# Side-chain preferences of an antibody Fv against a DUF2564 protein

An aspartate in a short loop between two helices marked the site examined on the target, a DUF2564 domain-containing protein from Bacillales. Every structure and effect on binding described here was computed by modelling and evaluating the complex, and none was measured.

Target sequence: MTQSDSSRQSQNPISSAQNSVENVHRAVSHALSHPTSQTLDEAQNAINKAEKSVDQATMHSDSSAVQQLAQELTEEEARLQNNQ

Starting Fv: VH: QVQLVQSGAEVKKPGSSVKVSCKASGYTPSKVFFEWVRQAPGQGLEWMGIISPKYGDTDYNQRFKGRVTITADESTSTAYMELSSLRSEDTAVYYCARQSLPGYIGMQLWGQGTLVTVSS VL: DIVMTQTPLSLSVTPGQPASISCRSSQSLLLLFGINALHWYLQKPGQSPQLLIYEASNRYSGVPDRFSGSGSGTDFTLKISRVEAEDVGVYYCMQNLEKPLTFGQGTKLEIK

Modelled complex:
């Protein structure tokens, strides 16, 4: 990664996807610590947004970097489902 | 094995348009992308654009200044590239290319190429 | 646009001898996780391009192990340890770090 600080701004699809997957990790961790219908819905919404972001990143630059983000997202989905 | 089969060679006059098709034989997963690359005689490869057939999203090389339009028909596993306002410099072999499967890197499957000749 | 520069543009090799092709990009091709968005293609005479190496150093399925890729950032190399007659064609590097995707000019490999 050439610009770690700017990855918080949506400057390109790959940075956007990375930020979205990071947000999923945070939202899933929060939902597992404080399980309510609202926190679970927010985690699922974060997952849905990240899926779209990863798809756009793949279209932009098909790479194993983007594949790794997709795998991380799959693992967060499993965390949410398996710890309910 | 999946193959990409393109439409046949075309001879066109300057100022006209050409539309080249690229049909995937066999399974086409919903998340693969089709790309178009051209090659003028004796020259290198030039990327033209990409389409997601499932969502219809496209991105184009701005060198073509909006003369290229890429479309797809997911139900027939076919992508199309239309180049308008043809010039003699557009004489080239036009290739379609695609991932073999989702998650696989690069343009792994290539069509046989379609020669488009622009002459008056 | 990212400019990809190949050297040499042409080379003639005795069968069994090694060959080396250089590719330099106008900016770093390094992505997340140490991945380089640099790929190598071969176009044999009369054929469509075919993928040889993806992400600088990974051989695509079915590519003989005499082909290897190396490099990172802006400088990349494709090596053929022992050139065979079937290796004749034009070799291209290509970047997909950003749009538009861009290719090097090509290196024509011929057999002496």
């Amino acid at each position: 990664m050439t610009q770690s600080d700017s990855s918080r701004q949506s400057q390109n699809p790959i940075s956007s996807a990375q930020n979205s997957v990071e947000n999923v990790h945070r939202a899933v961790s929060h939902a597992l610590s404080h399980p309510t219908s609202q926190t679970l819905d927010e985690a699922q919404n974060a997952i849905n947004k990240a899926e779209k972001s990863v798809d756009q990143a793949t279209m932009h630059s098909d790479s194993s970097a983007v594949q790794q983000l997709a795998q991380e997202l799959t693992e967060e989905e499993a965390r949410l489902q398996n710890n309910q | 094995q999946v193959q990409l089969v393109q439409s046949g060679a075309e001879v066109k006059k300057p100022g006209s348009s050409v539309k080249v098709s690229c049909k995937a034989s066999g399974y086409t997963p919903s998340k693969v992308f089709f790309e178009w690359v051209r090659q003028a005689p004796g020259q290198g490869l030039e990327w033209m654009g990409i389409i997601s057939p499932k969502y219809g999203d496209t991105d184009y090389n701005q060198r073509f200044k909006g003369r290229v339009t890429i479309t797809a028909d997911e139900s027939t596993s076919t992508a199309y590239m239309e180049l308008s306002s043809l010039r003699s410099e557009d004489t080239a072999v036009y290739y379609c290319a695609r991932q073999s499967l989702p998650g696989y890197i690069g343009m792994q499957l290539w069509g046989q190429g379609t020669l488009v000749t622009v002459s008056s | 646009d990212i400019v990809m520069t190949q050297t040499p543009l042409s080379l003639s090799v005795t069968p069994g001898q090694p060959a080396s092709i250089s590719c330099r990009s106008s900016q770093s091709l390094l992505l997340l996780f140490g991945i380089n968005a640099l790929h190598w293609y071969l176009q044999k005479p009369g054929q469509s391009p075919q993928l040889l190496i993806y992400e600088a150093s990974n051989r695509y399925s079915g590519v003989p192990d005499r082909f290897s890729g190396s490099g990172s950032g802006t400088d990349f190399t494709l090596k053929i340890s022992r050139v065979e007659a079937e290796d004749v064609g034009v070799y291209y590097c290509m970047q997909n770090l950003e749009k538009p995707l861009t290719f090097g000019q090509g290196t024509k490999l011929e057999i002496k």

The prefixes H: and L: denote the binder's heavy and light chains, each numbered sequentially, and unprefixed residues belong to the target. Each round mutated the incumbent, the best design so far, and was judged against it.

## The heavy- and light-chain CDRs

Round 1 introduced H:Phe33Asp in CDR-H1. The starting design had no reliable placement on the target, so neither this phenylalanine nor any other starting residue had assignable contacts. Exchanging the ring for a carboxylate was expected to reduce affinity, and the placement stayed uncertain.

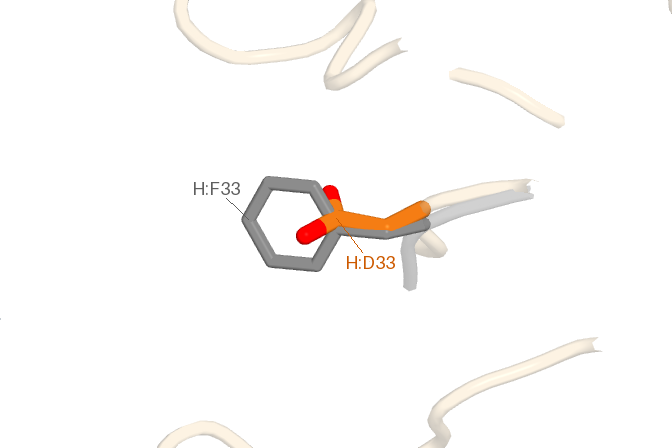
H:Phe33Asp, with no target residue near enough to draw; close-ups show the old side chain in gray, the new one in orange and target residues in blue. These views use one predicted model apiece and draw its polar contacts as dashes; the discussion ignores those that don't recur across predictions.

In round 2, L:Leu31Phe put an aromatic ring in place of a branched side chain in CDR-L1. The modelled interface deteriorated, with no dependable geometry to show why.

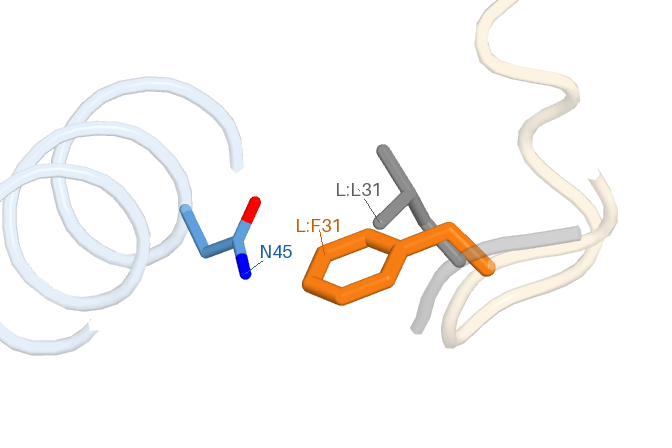
L:Leu31Phe and target Asn45, with the old binder overlaid on the new pose.

Round 3 combined H:Leu101Ile in CDR-H3, L:Phe33Asn in CDR-L1 and L:Lys99Tyr in CDR-L3. Predicted affinity fell. The complex remained ill defined, and no single mutation could be blamed.

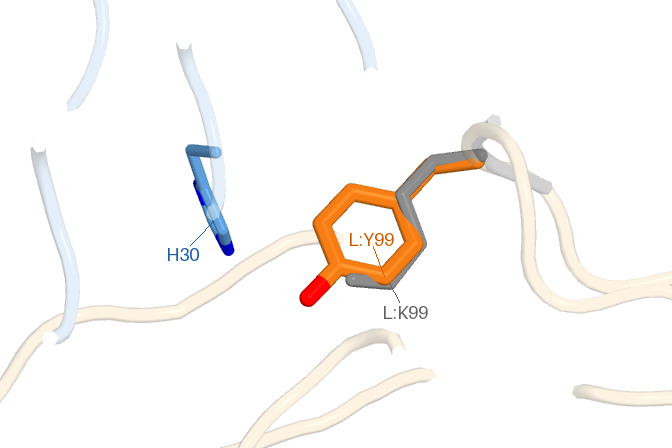
L:Lys99Tyr and target His30, overlaid in the new pose.

Two acidic residues became aromatic in round 4, through H:Asp59Trp in CDR-H2 and L:Glu55Tyr in CDR-L2. The pair was expected to reduce affinity and left the binder's orientation unresolved.

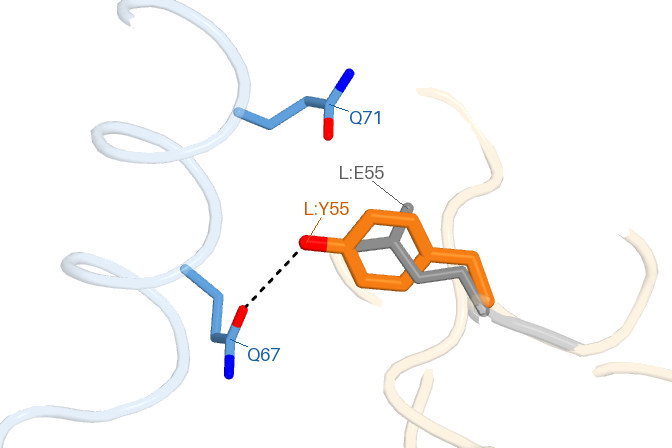
L:Glu55Tyr with target Gln67 and Gln71, overlaid in the new pose.

Round 5 removed a ring from CDR-H2 with H:Tyr55Gly and added rings to CDR-L1 and CDR-L3 with L:Leu32Tyr and L:Asn96Tyr. The modelled interface worsened, again without trustworthy contacts.

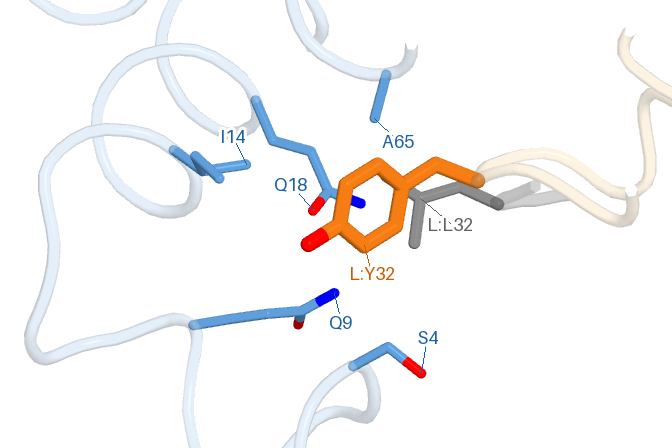
L:Leu32Tyr with target Ile14, Gln18 and Ala65, overlaid in the new pose.

In round 6, L:Phe33Asn and L:Leu97Ser made CDR-L1 and CDR-L3 more polar. Lower affinity was predicted, and no clear binding mode emerged.

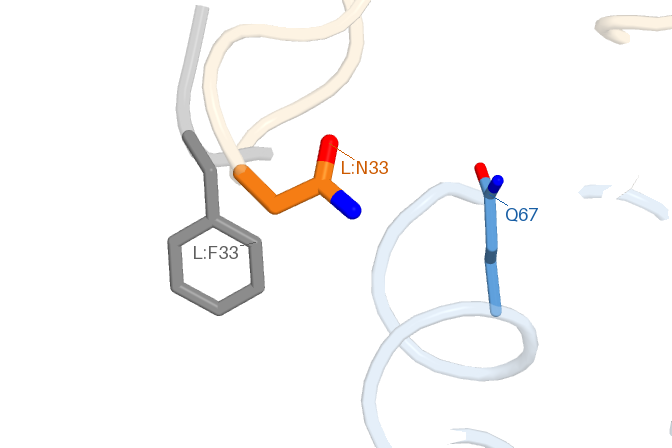
L:Phe33Asn and target Gln67, overlaid in the new pose.

Round 7 tested L:Ile35Thr, which kept a branched side chain in CDR-L1 but gave it a hydroxyl. The modelled interface deteriorated and was too uncertain to interpret.

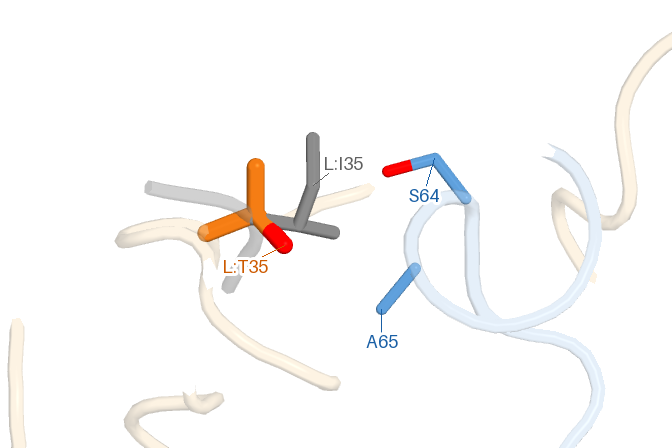
L:Ile35Thr with target Ser64 and Ala65.

Round 8 returned to CDR-H1 with H:Phe33Met. Expected affinity was essentially unchanged, so the starting design remained the incumbent. This variant did adopt a credible pose, with the methionine against Thr58 and Met59. Taken with the aspartate result, this suggested that the position preferred a nonpolar side chain.

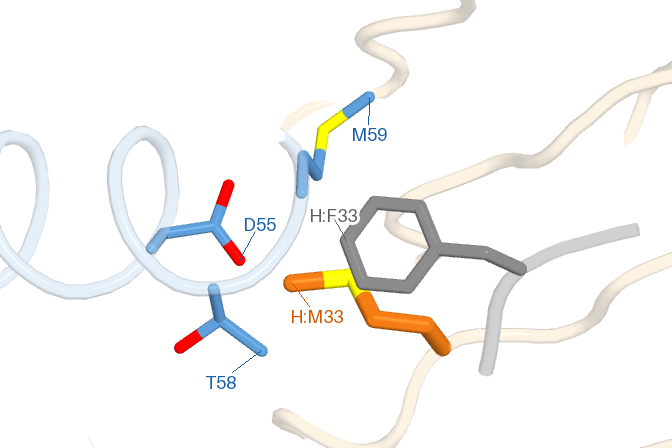
H:Phe33Met with target Asp55, Thr58 and Met59.

Round 9 placed a positive charge in CDR-H2 with H:Tyr55Arg and reshaped CDR-L1 with L:Leu32Thr and L:Phe33Trp. Together they were expected to reduce affinity, and the binder could not be positioned reliably.

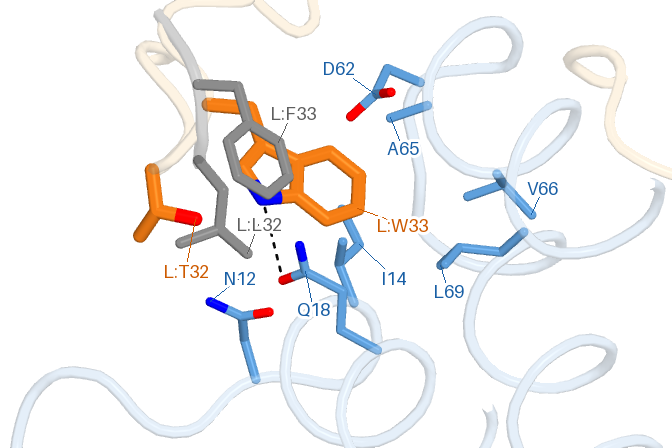
L:Phe33Trp and L:Leu32Thr with target Ile14, Asp62, Ala65 and Val66, overlaid in the new pose.

In round 10, H:Ile105Gln made CDR-H3 more polar, while L:Leu32Tyr and L:Asn96His added rings to the light chain. The result was a poorer modelled interface that offered no structural explanation.

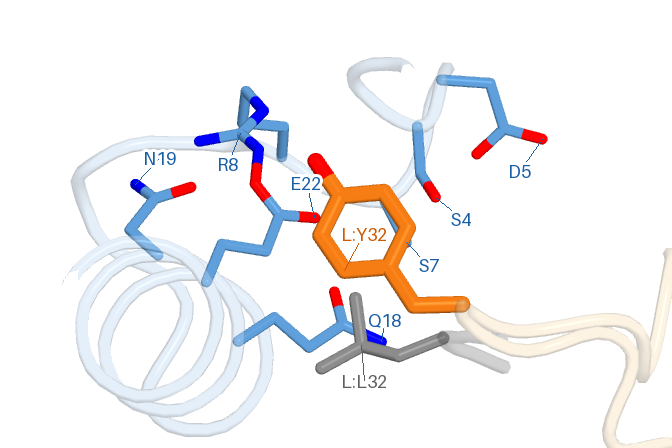
L:Leu32Tyr with target Arg8, Gln18 and Glu22, overlaid in the new pose.

Round 11 tested L:Phe33Asn alone. Predicted affinity declined and the pose stayed doubtful. In the starting background, therefore, the small amide was disfavored even without accompanying mutations.

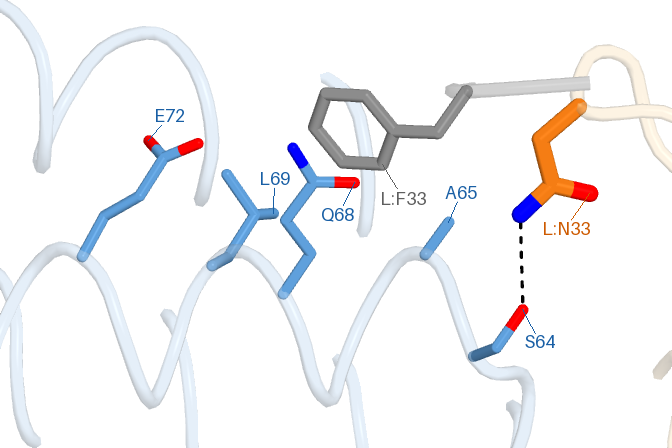
L:Phe33Asn with target Ser64, Ala65 and Gln68.

Round 12 brought together H:Ile50Gln in CDR-H2, L:Glu55Leu in CDR-L2 and the backbone-constraining L:Leu97Pro in CDR-L3. The modelled interface deteriorated without settling on a site, and the starting design was still the incumbent.

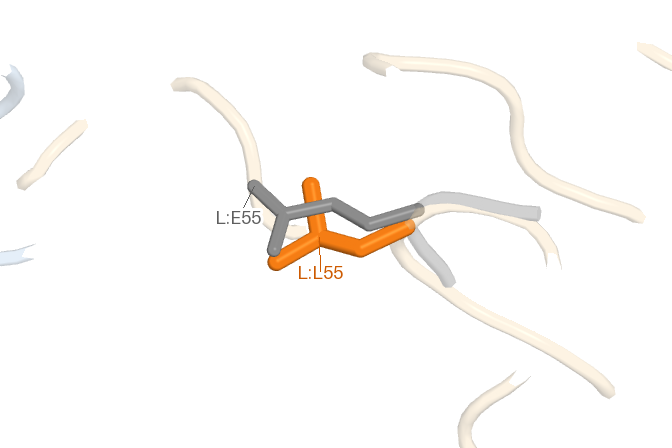
L:Glu55Leu overlaid in the new pose, with no target residue near enough to draw.

## CDR-H3, CDR-H1 and CDR-L1

Round 13 introduced H:Gln99Leu in CDR-H3, replacing an amide whose partners could not be assigned. The modelled interface improved greatly, and the variant became the incumbent. The binder now had a defined pose, in which the leucine only grazed Asp62, the loop aspartate. So slight a contact did not explain so large a gain. The leucine may instead have helped to organize CDR-H3.

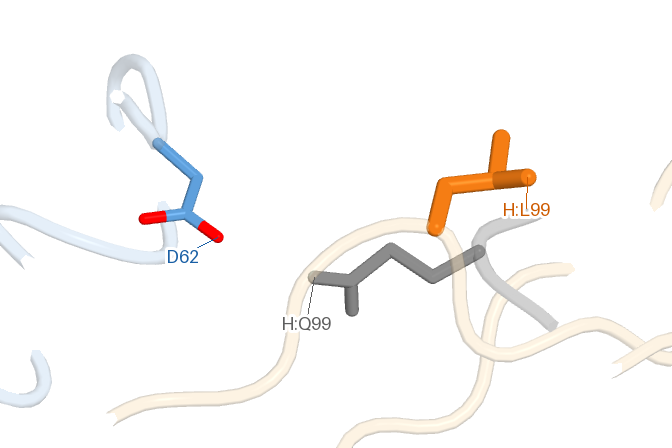
H:Gln99Leu with target Asp62.

Round 14 added H:Lys31Arg in CDR-H1, H:Gln108Arg in CDR-H3 and L:Leu31Asp in CDR-L1. Neither heavy-chain residue had touched the target consistently, and L:Leu31 had merely brushed Ser61 and Ser63. The combination was expected to enhance affinity substantially, and all three mutations were carried forward.

H:Arg31 formed salt bridges with Glu51 and Glu77 and hydrogen bonds with Thr74 and the backbone of Ala70. A guanidinium group donates hydrogen bonds over a wider span than a lysine amine, which probably allowed it to link the two helices. H:Arg108 paired with Asp62. L:Asp31 rested against Ser63 and hydrogen-bonded to the backbone of Ser64 and Ala65, at the start of a helix, where exposed amides suit a carboxylate. Neither leucine nor the phenylalanine tried earlier could have accepted such bonds through its side chain.

The pose also shifted. H:Leu101 settled against Thr58, Val66 and Gln67, whereas H:Ser52 left Met59, H:Asp57 lost its salt bridge to Lys52, and L:Glu55 lost its hydrogen bond to the Ser64 backbone. Better charge complementarity plausibly outweighed these losses, although the contribution of each mutation could not be separated.

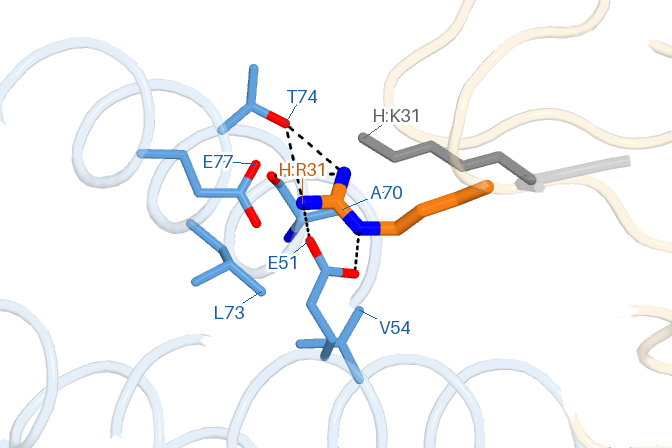
H:Lys31Arg with target Glu51, Ala70, Thr74 and Glu77.

## The light chain at the interhelical loop

Round 15 paired L:Asp31Val with L:Leu97Ser. The aspartate had engaged Ser63 through Ala65, while the backbone of L:Leu97 had hydrogen-bonded to Ser61. The modelled interface deteriorated, and the incumbent was retained.

L:Ser97 kept the bond to Ser61, as main-chain contacts often survive a change of side chain. L:Val31, however, only skimmed Ser63 and Ser64, and the aspartate's hydrogen bonds were gone. L:Asn96 also lost its main-chain hydrogen bond with the Asp62 backbone, although L:Leu32 gained contact with Ala65. Removing the carboxylate from the start of the helix seemed the likelier cause, but neither mutation was tested alone.

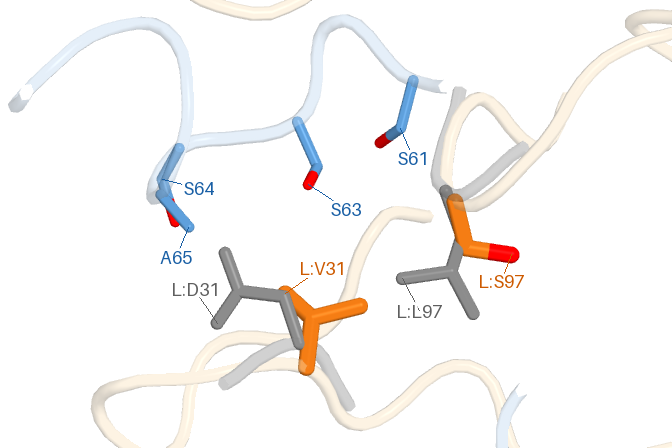
L:Leu97Ser and L:Asp31Val with target Ser61, Ser63, Ser64 and Ala65.

Round 16 combined H:Pro53Leu in CDR-H2 with L:Phe33Asn. The proline had made no lasting target contact, and the phenylalanine had lain against Ala65 and Gln68. This pair was expected to enhance affinity, and both mutations entered the incumbent.

L:Asn33 stayed against Ala65 and added hydrogen bonds to Ser64 and Gln68, a plausible match between an amide and a polar helical surface. H:Leu53 found no steady partner, so any effect it had was probably indirect. Because L:Phe33Asn had fared poorly in rounds 3, 6 and 11, it may have helped only once CDR-L1 was seated on the helix. Alternatively, the gain may have come from replacing the proline.

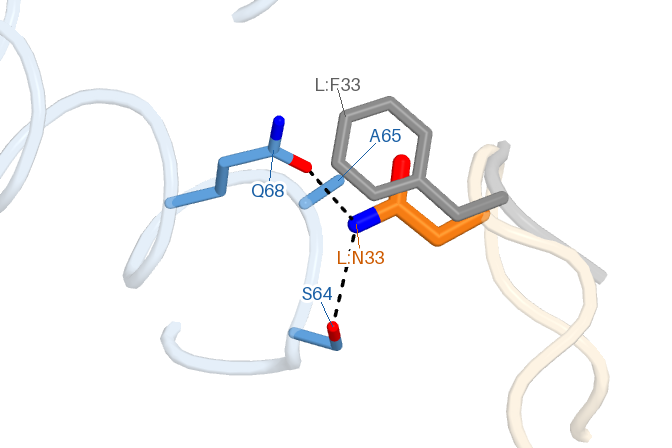
L:Phe33Asn with target Ser64, Ala65 and Gln68.

## CDR-H2 and the helix preceding the loop

Round 17 introduced H:Ile50Leu and H:Tyr55Asp. The isoleucine had contacted Met59, and the tyrosine had lain across Lys52 and Asp55. Predicted affinity dropped, leaving the incumbent in place.

H:Leu50 preserved the Met59 contact. H:Asp55 gained a salt bridge with Lys52 but sat close to the target's own Asp55, and elsewhere H:Arg31 lost its links to Glu77 and the Ala70 backbone. Repulsion between the acids, loss of the ring's packing and the loosened arginine probably cost more than the new ion pair supplied, though a contribution from H:Ile50Leu could not be excluded.

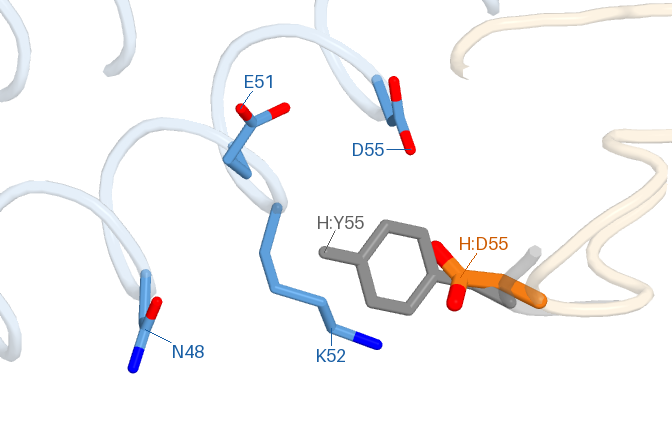
H:Tyr55Asp with target Asn48, Glu51, Lys52 and Asp55.

## The interface as a whole

The best design was that of round 16, carrying H:Lys31Arg, H:Pro53Leu, H:Gln99Leu, H:Gln108Arg, L:Leu31Asp and L:Phe33Asn. Its modelled interface was well defined and far better than that of the start.

Final Fv: VH: QVQLVQSGAEVKKPGSSVKVSCKASGYTPSRVFFEWVRQAPGQGLEWMGIISLKYGDTDYNQRFKGRVTITADESTSTAYMELSSLRSEDTAVYYCARLSLPGYIGMRLWGQGTLVTVSS VL: DIVMTQTPLSLSVTPGQPASISCRSSQSLLDLNGINALHWYLQKPGQSPQLLIYEASNRYSGVPDRFSGSGSGTDFTLKISRVEAEDVGVYYCMQNLEKPLTFGQGTKLEIK

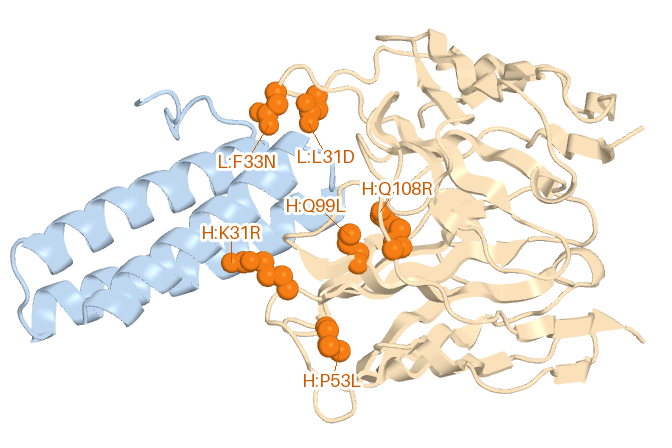
The final complex, with the target in pale blue, the binder in pale orange and side chains that differ from the start as orange spheres.

The predictions favored a binder that met the target's acids with arginine, H:Arg31 at Glu51 and Glu77 and H:Arg108 at Asp62. CDR-L3 also held the loop, through hydrogen bonds from L:Asn96 to Ser61 through Ser63 and a salt bridge from L:Lys99 to Asp62. At the start of the following helix, the preferred design used short polar side chains, L:Asp31 and, in this background, L:Asn33.

Nonpolar side chains were favored between these anchors: H:Phe33 and H:Ile50 on Met59, H:Leu101 among Thr58, Val66, Gln67 and Ala70, and H:Ile105 by Ser63, Ser64 and Gln67. Leucine at H:99 gave the only gain traceable to a single mutation.

The predictions argued against aspartate at H:33, phenylalanine at L:31 and threonine at L:35, each tested alone in the starting design. Less directly, they also disfavored trading L:Asp31 for valine, or replacing H:Tyr55 with an acid that could pair with Lys52 but would also lie beside the target's Asp55.